# Reshaping a nanobody interface with methylthioribulose-1-phosphate dehydratase

The starting design was a nanobody modelled against the N-terminal helix and nearby loops of methylthioribulose-1-phosphate dehydratase from Bacillus cereus. All structures were computed, as was each replacement's effect on binding; nothing was measured.

Target sequence: MKQLFRQWYDLSEIKKELTTRNWFPATSGNISIKVSHEPLTFLITASGKDKTKTTPDDFLLVDHLGVPVLETELRPSAETILHTHIYNNTNAGCVLHVHTTDNNVITNLYSDAVTLQNQEIIKALDIWEEGATINIPIIENHAHIPTLGENFRKHIQGDSGAVLIRNHGITVWGRDSFDAKKRLEAYEFLFQFHIKLLSIQGGVSNGANSYS

Starting nanobody: QVQLVESGGALVQPGGSLRLSCAASGFTSDTFMMRWYRQAPGKEREWVAAIFSDIDFTTYEDSVKGRFTISRDDARNTVYLQMNSLKPEDTAVYYCAAREFYEDSSGIILGGVTHWGQGTQVTVSS

Folding the sequences together gives this model.
Amino acid sequence: MKQLFRQWYDLSEIKKELTTRNWFPATSGNISIKVSHEPLTFLITASGKDKTKTTPDDFLLVDHLGVPVLETELRPSAETILHTHIYNNTNAGCVLHVHTTDNNVITNLYSDAVTLQNQEIIKALDIWEEGATINIPIIENHAHIPTLGENFRKHIQGDSGAVLIRNHGITVWGRDSFDAKKRLEAYEFLFQFHIKLLSIQGGVSNGANSYS
Amino acid sequence: QVQLVESGGALVQPGGSLRLSCAASGFTSDTFMMRWYRQAPGKEREWVAAIFSDIDFTTYEDSVKGRFTISRDDARNTVYLQMNSLKPEDTAVYYCAAREFYEDSSGIILGGVTHWGQGTQVTVSS
């Protein structure tokens, strides 16, 4: 039982921090944290809530199908299925979905994936080799949420990772809330660096359409 | 059977203080979330503050942050709302609400319905 309230607190602190960074523009985004593994239950942001506020109604507990476990008038985020796919197929403990200008711009520069390399901060993604390269898949956005969810599911590999959704945002998962947030920060730093570098080099039109 | 009884509502001057109490009985679990709500005349009921049992976690509606403090006395099974620097806008009936949480033998989290008190009137006026 202490796990429920501890996870509630941790998720609430993450929500406050990401809101301070303006990563939930126009009430966008959704975040979740695992409460139990078997049976799978997790807390997820309630639909229609103002993320700039901290209230006891910010989250609700849902099962492996995204269905509320406890009696509530709250509805889970419309994109809960992306979170259930991650938790059902991995040992991830936290899932963060945010909208930033930088991650949206990245999705307009490339077709299938963005490749980033040779930055010290890549070590925050547990990749320690010198000159390390990461590859982040980009999927098409889809108004039909179950279809978006199925396309997203194809890119879930391991207990931590990230997927970009074109003109939409990024979903990052990690082993726990600390790991997920650390990874999200690293990805956003890398995106911002990459965009700034391209702008300085004047190379956006020359290098942006690498399809293979 | 869970029962919640609020007390401490009164008429006070702007800038004054009050302490509300919510005495709880009939809980079968040590794990619960206690909340204060308020309802001003002609308005919808709004959440004010919450406290989670078993952890040091409290949260507040923005308009009361820094002025109101929610606290708990486990020995008396009572939750308090200390209200300082009161404003006319704080005039409302204040309600206590509680929800119990249970864990079965397999560790599955279950929860009961939300229980409500009858309310206590707070009036802030010159």
């Amino acid at each position: 039982m202490k796990q429920l309230f501890r996870q509630w607190y941790d998720l609430s602190e993450i929500k406050k921090e990401l809101t301070t960074r303006n990563w939930f523009p126009a009430t966008s985004g959704n975040i979740s944290i695992k409460v139990s593994h078997e049976p799978l239950t997790f807390l997820i942001t309630a639909s229609g809530k103002d993320k700039t506020k901290t209230t006891p109604d910010d989250f609700l507990l849902v099962d492996h199908l995204g269905v509320p476990v406890l009696e509530t008038e709250l509805r889970p985020s419309a994109e809960t299925i992306l979170h259930t796919h991650i938790y059902n197929n991995t040992n991830a403990g936290c899932v963060l979905h945010v909208h930033t200008t930088d991650n949206n711009v990245i999705t307009n520069l490339y077709s299938d994936a963005v490749t980033l390399q040779n930055q010290e901060i890549i070590k925050a993604l547990d990749i320690w080799e010198e000159g390390a390269t990461i590859n982040i898949p980009i999927i098409e956005n889809h108004a039909h949420i179950p279809t978006l969810g199925e396309n997203f599911r194809k890119h879930i590999q391991g207990d931590s990772g990230a997927v970009l959704i074109r003109n939409h945002g990024i979903t990052v998962w990690g082993r726990d809330s600390f790991d997920a947030k650390k990874r999200l920060e690293a990805y956003e730093f890398l995106f911002q660096f990459h965009i700034k570098l391209l702008s300085i080099q004047g190379g956006v039109s020359n290098g942006a359409n690498s399809y293979s | 059977q869970v029962q919640l009884v609020e007390s401490g509502g009164a008429l006070v001057q702007p800038g004054g203080s009050l302490r509300l109490s919510c005495a709880a009985s009939g809980f079968t679990s040590d794990t619960f979330m206690m909340r204060w709500y308020r309802q001003a005349p002609g308005k919808e009921r709004e959440w004010v503050a919450a406290i989670f049992s078993d952890i040091d976690f409290t949260t507040y509606e923005d308009s009361v942050k820094g002025r109101f403090t929610i606290s708990r006395d486990d020995a008396r099974n009572t939750v308090y709302l200390q209200m300082n620097s009161l404003k006319p806008e704080d005039t409302a009936v204040y309600y206590c609400a509680a929800r119990e949480f249970y864990e079965d033998s397999s560790g599955i989290i279950l929860g009961g319905v939300t229980h409500w008190g009858q309310g206590t009137q707070v009036t802030v006026s010159s």

Numbering is sequential along each chain, with no antibody scheme applied.

The nanobody's T31 and M33 in CDR1, with F52, I55 and F57 in CDR2, covered the target's helical residues F5, W8 and Y9. Its R35, W47, A50, T59 and D62 met the target loop from K53 to D57. CDR3 reached the target's M1, L4, P39, L61, L70 and E71.

## Round 1: V113P

V113P, in CDR3, ranked far worse than the starting design. Valine had only grazed target E71, and proline made no lasting contact. Elsewhere, binder R35 lost target P56 and its salt bridge to D57. Proline restricts the backbone, so a change in loop shape may have spread across the interface.

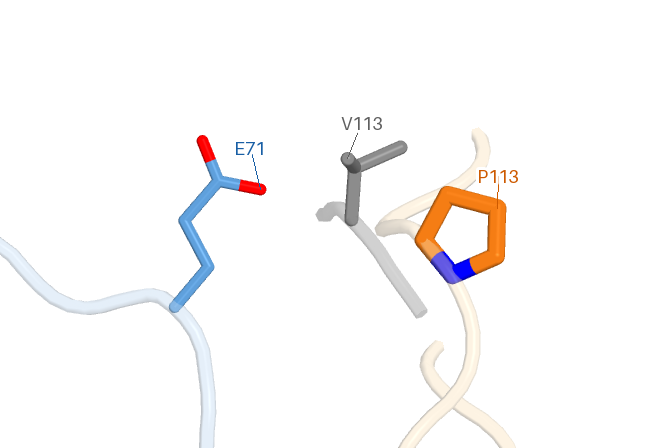
V113P near target E71, with the old side chain gray, the new one orange and the target blue. Dashes in these pictures mark polar contacts in a single prediction; the discussion ignores those that don't recur across predictions.

## Round 2: F52Y

The CDR2 replacement F52Y also ranked far worse. Phenylalanine had lain against target F5 and W8; tyrosine hydrogen-bonded to W8 but gave up F5, and binder R35 lost its salt bridge. Accommodating a hydroxyl in this aromatic cluster probably cost more than the new bond returned.

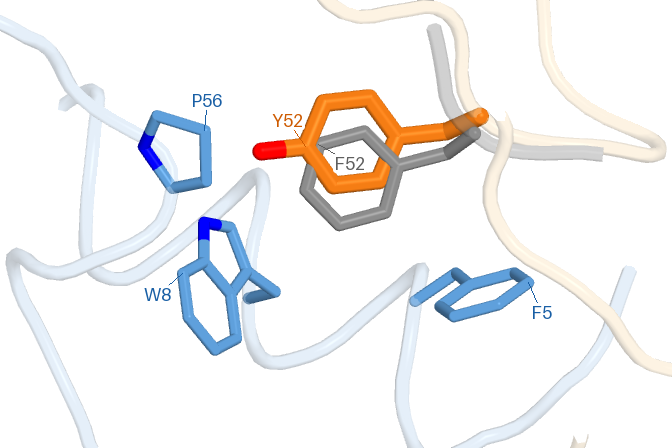
F52Y beside target F5, W8 and P56.

## Round 3: I55V

With I55V in CDR2, the design ranked far better and became the incumbent. Valine kept isoleucine's contact with target F5, while nearby binder F57 gained target S12 and T54. Removing a single carbon may have let the loop settle closer without sacrificing its hydrophobic contact.

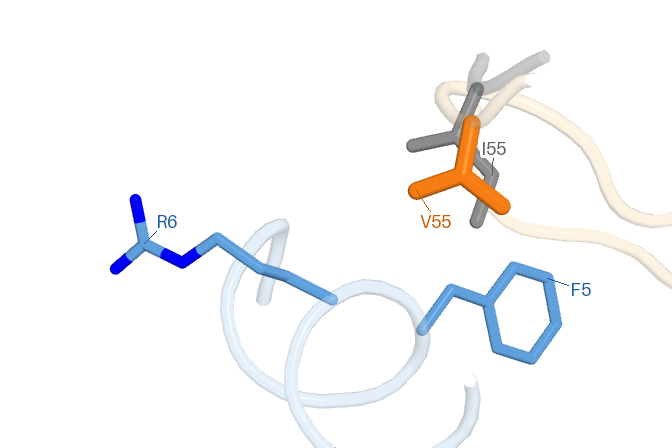
I55V beside target F5 and R6.

## Round 4: R99H

R99H, in CDR3, ranked far worse than the new incumbent. Arginine had hydrogen-bonded to the backbone of target E71, whereas histidine, presumably too short, found no steady partner. Binder F57 also lost its recently acquired contacts with target S12 and T54.

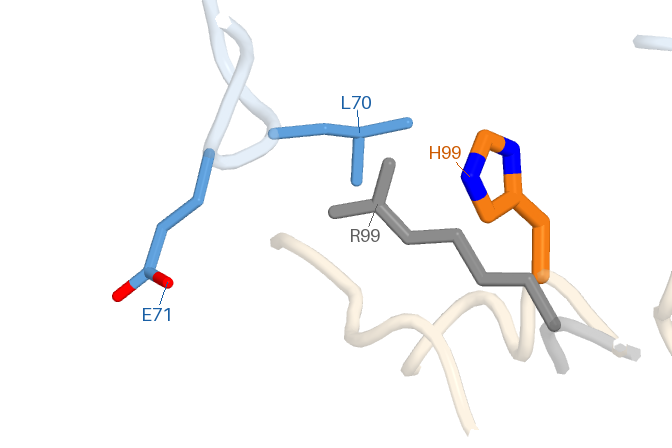
R99H near target L70 and E71.

## Round 5: D56W

Introducing D56W into CDR2 gave a design that ranked far worse. Aspartate had brushed target Y9, and tryptophan formed no stable contact. Binder M33 lost target W8, and binder F57 lost target S12 and T54, suggesting that the bulky ring disturbed the surrounding fit while contributing little itself.

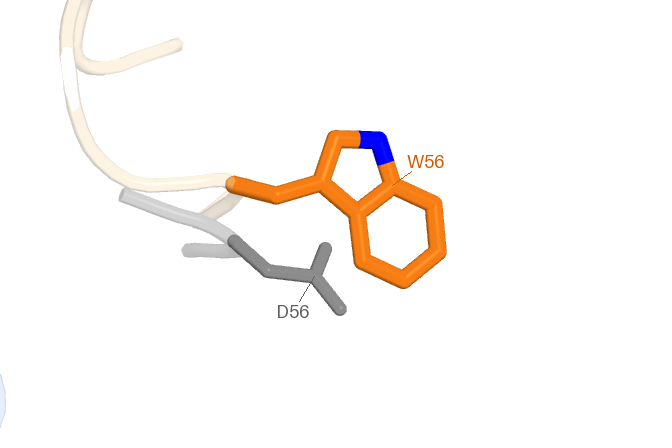
D56W, with no target residue close enough to be drawn.

## Round 6: F57W

At the next CDR2 position, F57W ranked far worse. Tryptophan retained target Y9 and S12, exchanged T54 for W8 and hydrogen-bonded to S12. Binder M33, however, lost target W8. The larger ring may have rearranged the packing along the helix, though the contacts do not readily explain so large a drop.

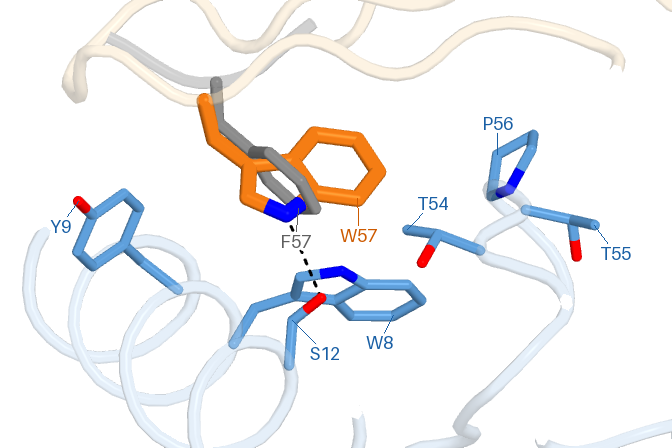
F57W among target W8, Y9, S12 and T54 to P56.

## Round 7: T31I

The design carrying T31I in CDR1 ranked far worse. Threonine had rested against target M1 and F5, which isoleucine only skimmed. Binder F32 gained target M1 and L4, while binder R99 lost its hydrogen bond. The site apparently suited a small, partly polar residue better than added hydrophobic bulk.

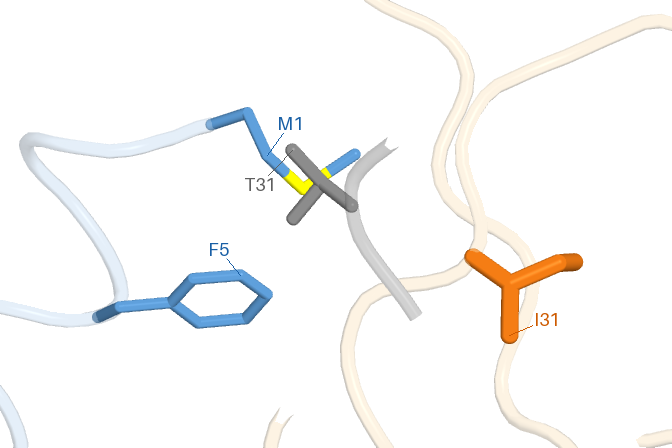
T31I beside target M1 and F5.

## Round 8: R99Y

R99Y, in CDR3, ranked far worse as well. Tyrosine preserved the hydrogen bond to target E71's backbone and added contact with L70, so that bond alone was not sufficient. As with histidine, binder T31 lost target M1 and binder F57 lost target S12 and T54. Arginine's flexible reach or its charge may have supported a seating that neither ring could.

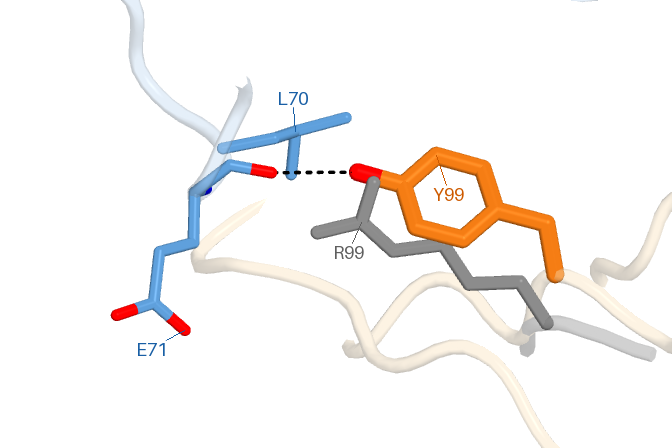
R99Y beside target L70 and E71.

## Round 9: M33E

After the CDR1 replacement M33E, the design ranked far worse. Methionine had touched both target W8 and P56; glutamate scarcely reached P56, and binder F57 lost target Y9 and S12. A negative charge was probably costly beside this largely nonpolar patch.

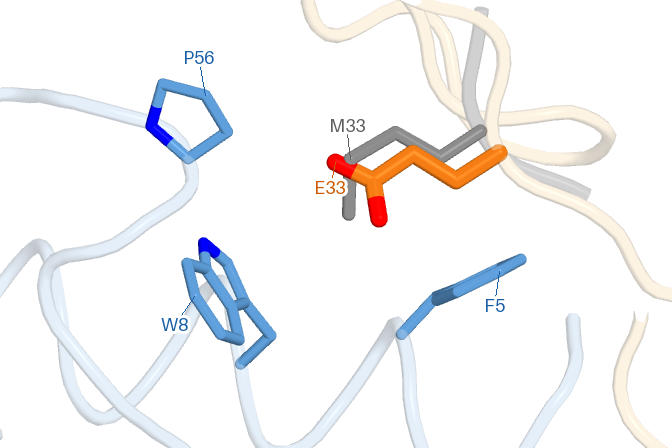
M33E near target F5, W8 and P56.

## Round 10: I109L

I109L, in CDR3, ranked worse, leaving I55V the only replacement retained so far. Leucine kept target L61 but traded M1 for L4, and binder E103 gained a hydrogen bond to the backbone of target M1. Since the two side chains are isomers, the preference for isoleucine likely reflected shape.

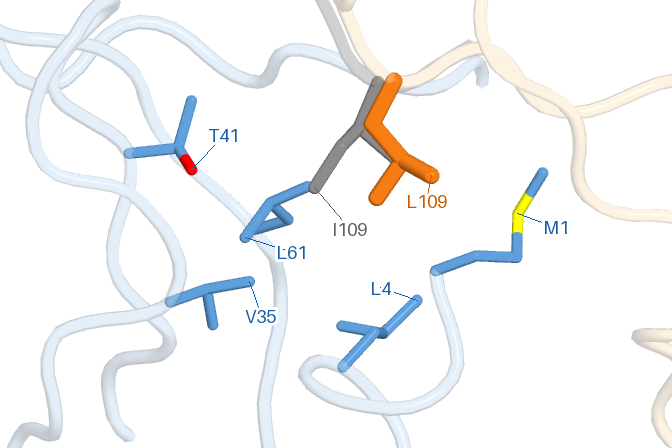
I109L among target M1, L4, V35, T41 and L61.

## Round 11: I108Q

The adjacent CDR3 replacement I108Q ranked slightly better and joined the incumbent. Both side chains made only glancing contact with target P39, and nothing changed elsewhere. The contacts do not explain the gain, although an amide might suit a position at the edge of the interface.

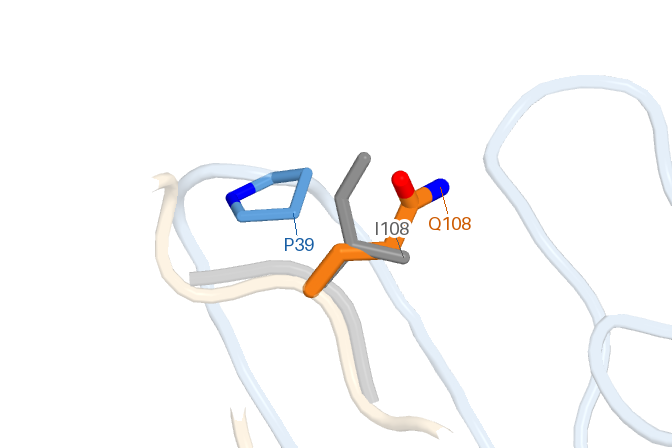
I108Q near target P39.

## Round 12: M33Q

Back in CDR1, M33Q ranked slightly better and was carried forward. Glutamine leaned on target F5 in place of methionine's partners, W8 and P56. It is nearly the size of glutamate but neutral, which supports the idea that charge had been the trouble with M33E.

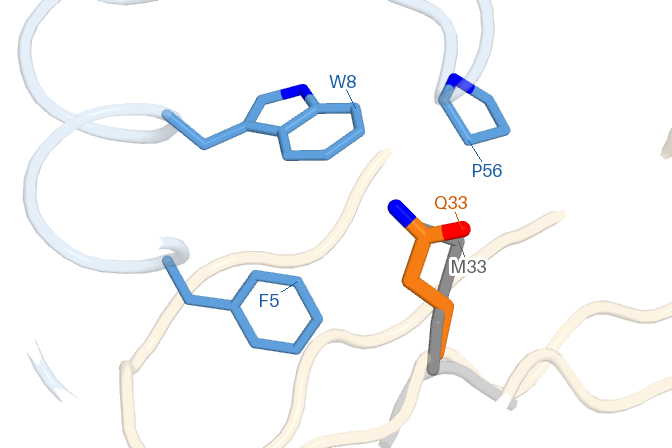
M33Q near target F5, W8 and P56.

## Round 13: F32Y

F32Y, also in CDR1, ranked about level with the incumbent and was not kept. Either ring only brushed target F5, so the hydroxyl probably had little to interact with. Contacts shifted elsewhere, including the loss of binder T59's hydrogen bond to target T54's backbone, with little net effect.

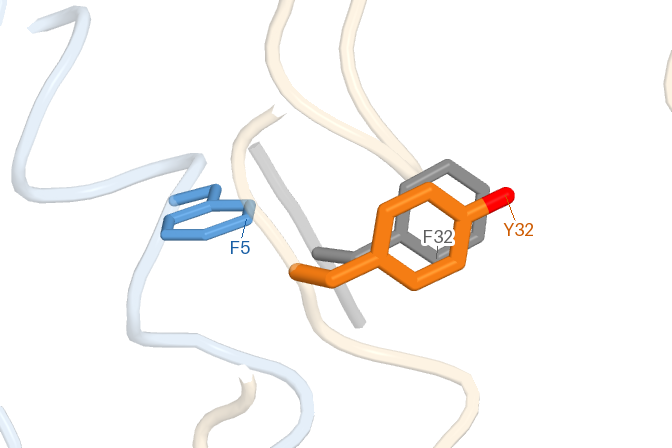
F32Y near target F5.

## Round 14: V55I

Restoring the original CDR2 residue with V55I ranked worse. Valine by now touched target F5 and Y9, whereas isoleucine held only F5, and binder F57 lost target S12. This agreed with round 3: the smaller side chain seemed to seat CDR2 better along the helix.

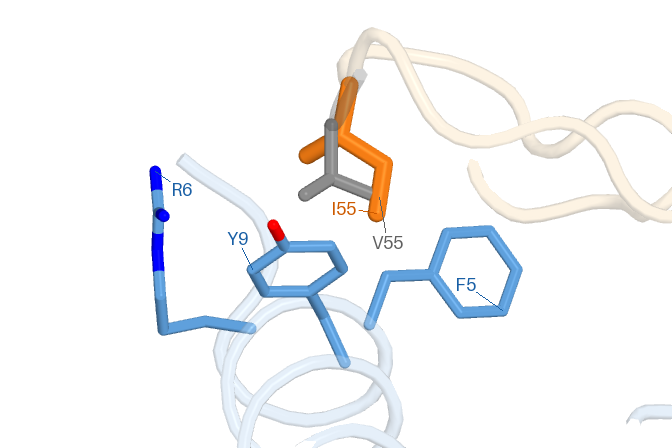
V55I beside target F5, R6 and Y9.

## Round 15: Q33W

With Q33W in CDR1, the design ranked far worse. Tryptophan contacted target F5 as glutamine had, but the nanobody moved on the target. Binder R35 lost its salt bridge, and binder W47 and A50 lost target T55 and P56, respectively. The indole was probably too large for the original arrangement.

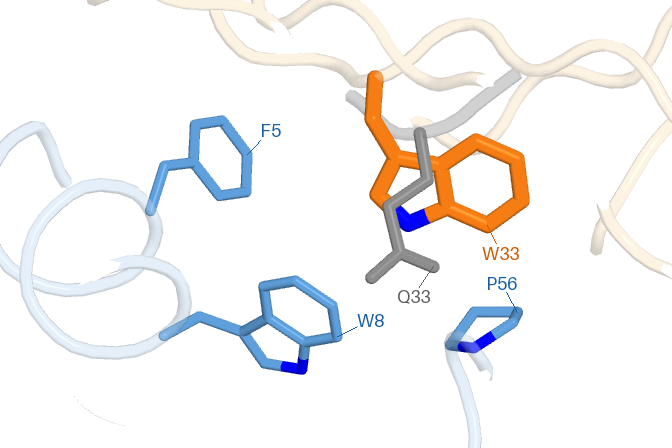
Q33W near target F5, W8 and P56.

## The final design and what the target wants

The best design carried M33Q, I55V and I108Q. It ranked far better than the start, with I55V providing the largest step, and its interface was predicted with confidence.

Final nanobody: QVQLVESGGALVQPGGSLRLSCAASGFTSDTFQMRWYRQAPGKEREWVAAIFSDVDFTTYEDSVKGRFTISRDDARNTVYLQMNSLKPEDTAVYYCAAREFYEDSSGQILGGVTHWGQGTQVTVSS

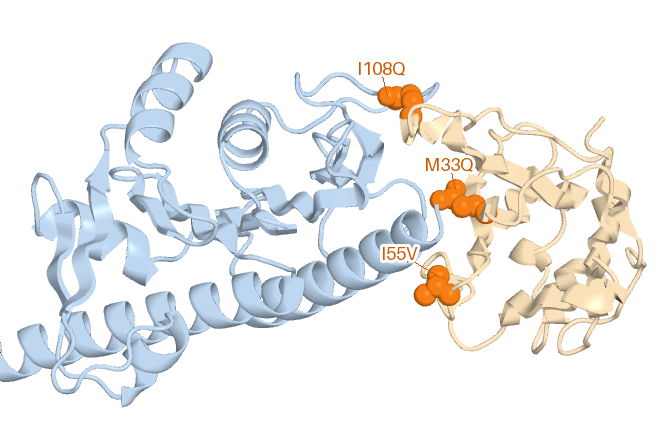
The whole final complex, with the target pale blue, the binder pale orange and the side chains that differ from the start as orange spheres.

The predictions favored a closely fitted, mostly nonpolar surface over the target's F5, W8 and Y9. On the binder, that meant phenylalanines at 52 and 57, a compact valine at 55, threonine at 31 and a neutral, flexible side chain at 33. In CDR3, they preferred arginine at 99, reaching target E71's backbone, and isoleucine at 109, against target M1 and L61. At the margins, binder position 108 slightly favored glutamine, and 32 accepted phenylalanine or tyrosine.

Other binder positions carried contacts but were never varied. F101 covered target L4, F5 and L70, while W47, A50 and T59 held the target's T54 to P56. Salt bridges flanked that loop, from binder R35 to target D57 and from binder D62 to target K53.

The predictions argued against tryptophan at binder positions 33, 56 and 57, negative charge at 33, a hydroxyl on the ring at 52, isoleucine at 31, histidine or tyrosine at 99, and proline at 113. Overall, they favored side chains that let their neighbors stay seated over those that merely added bulk or a hydrogen bond.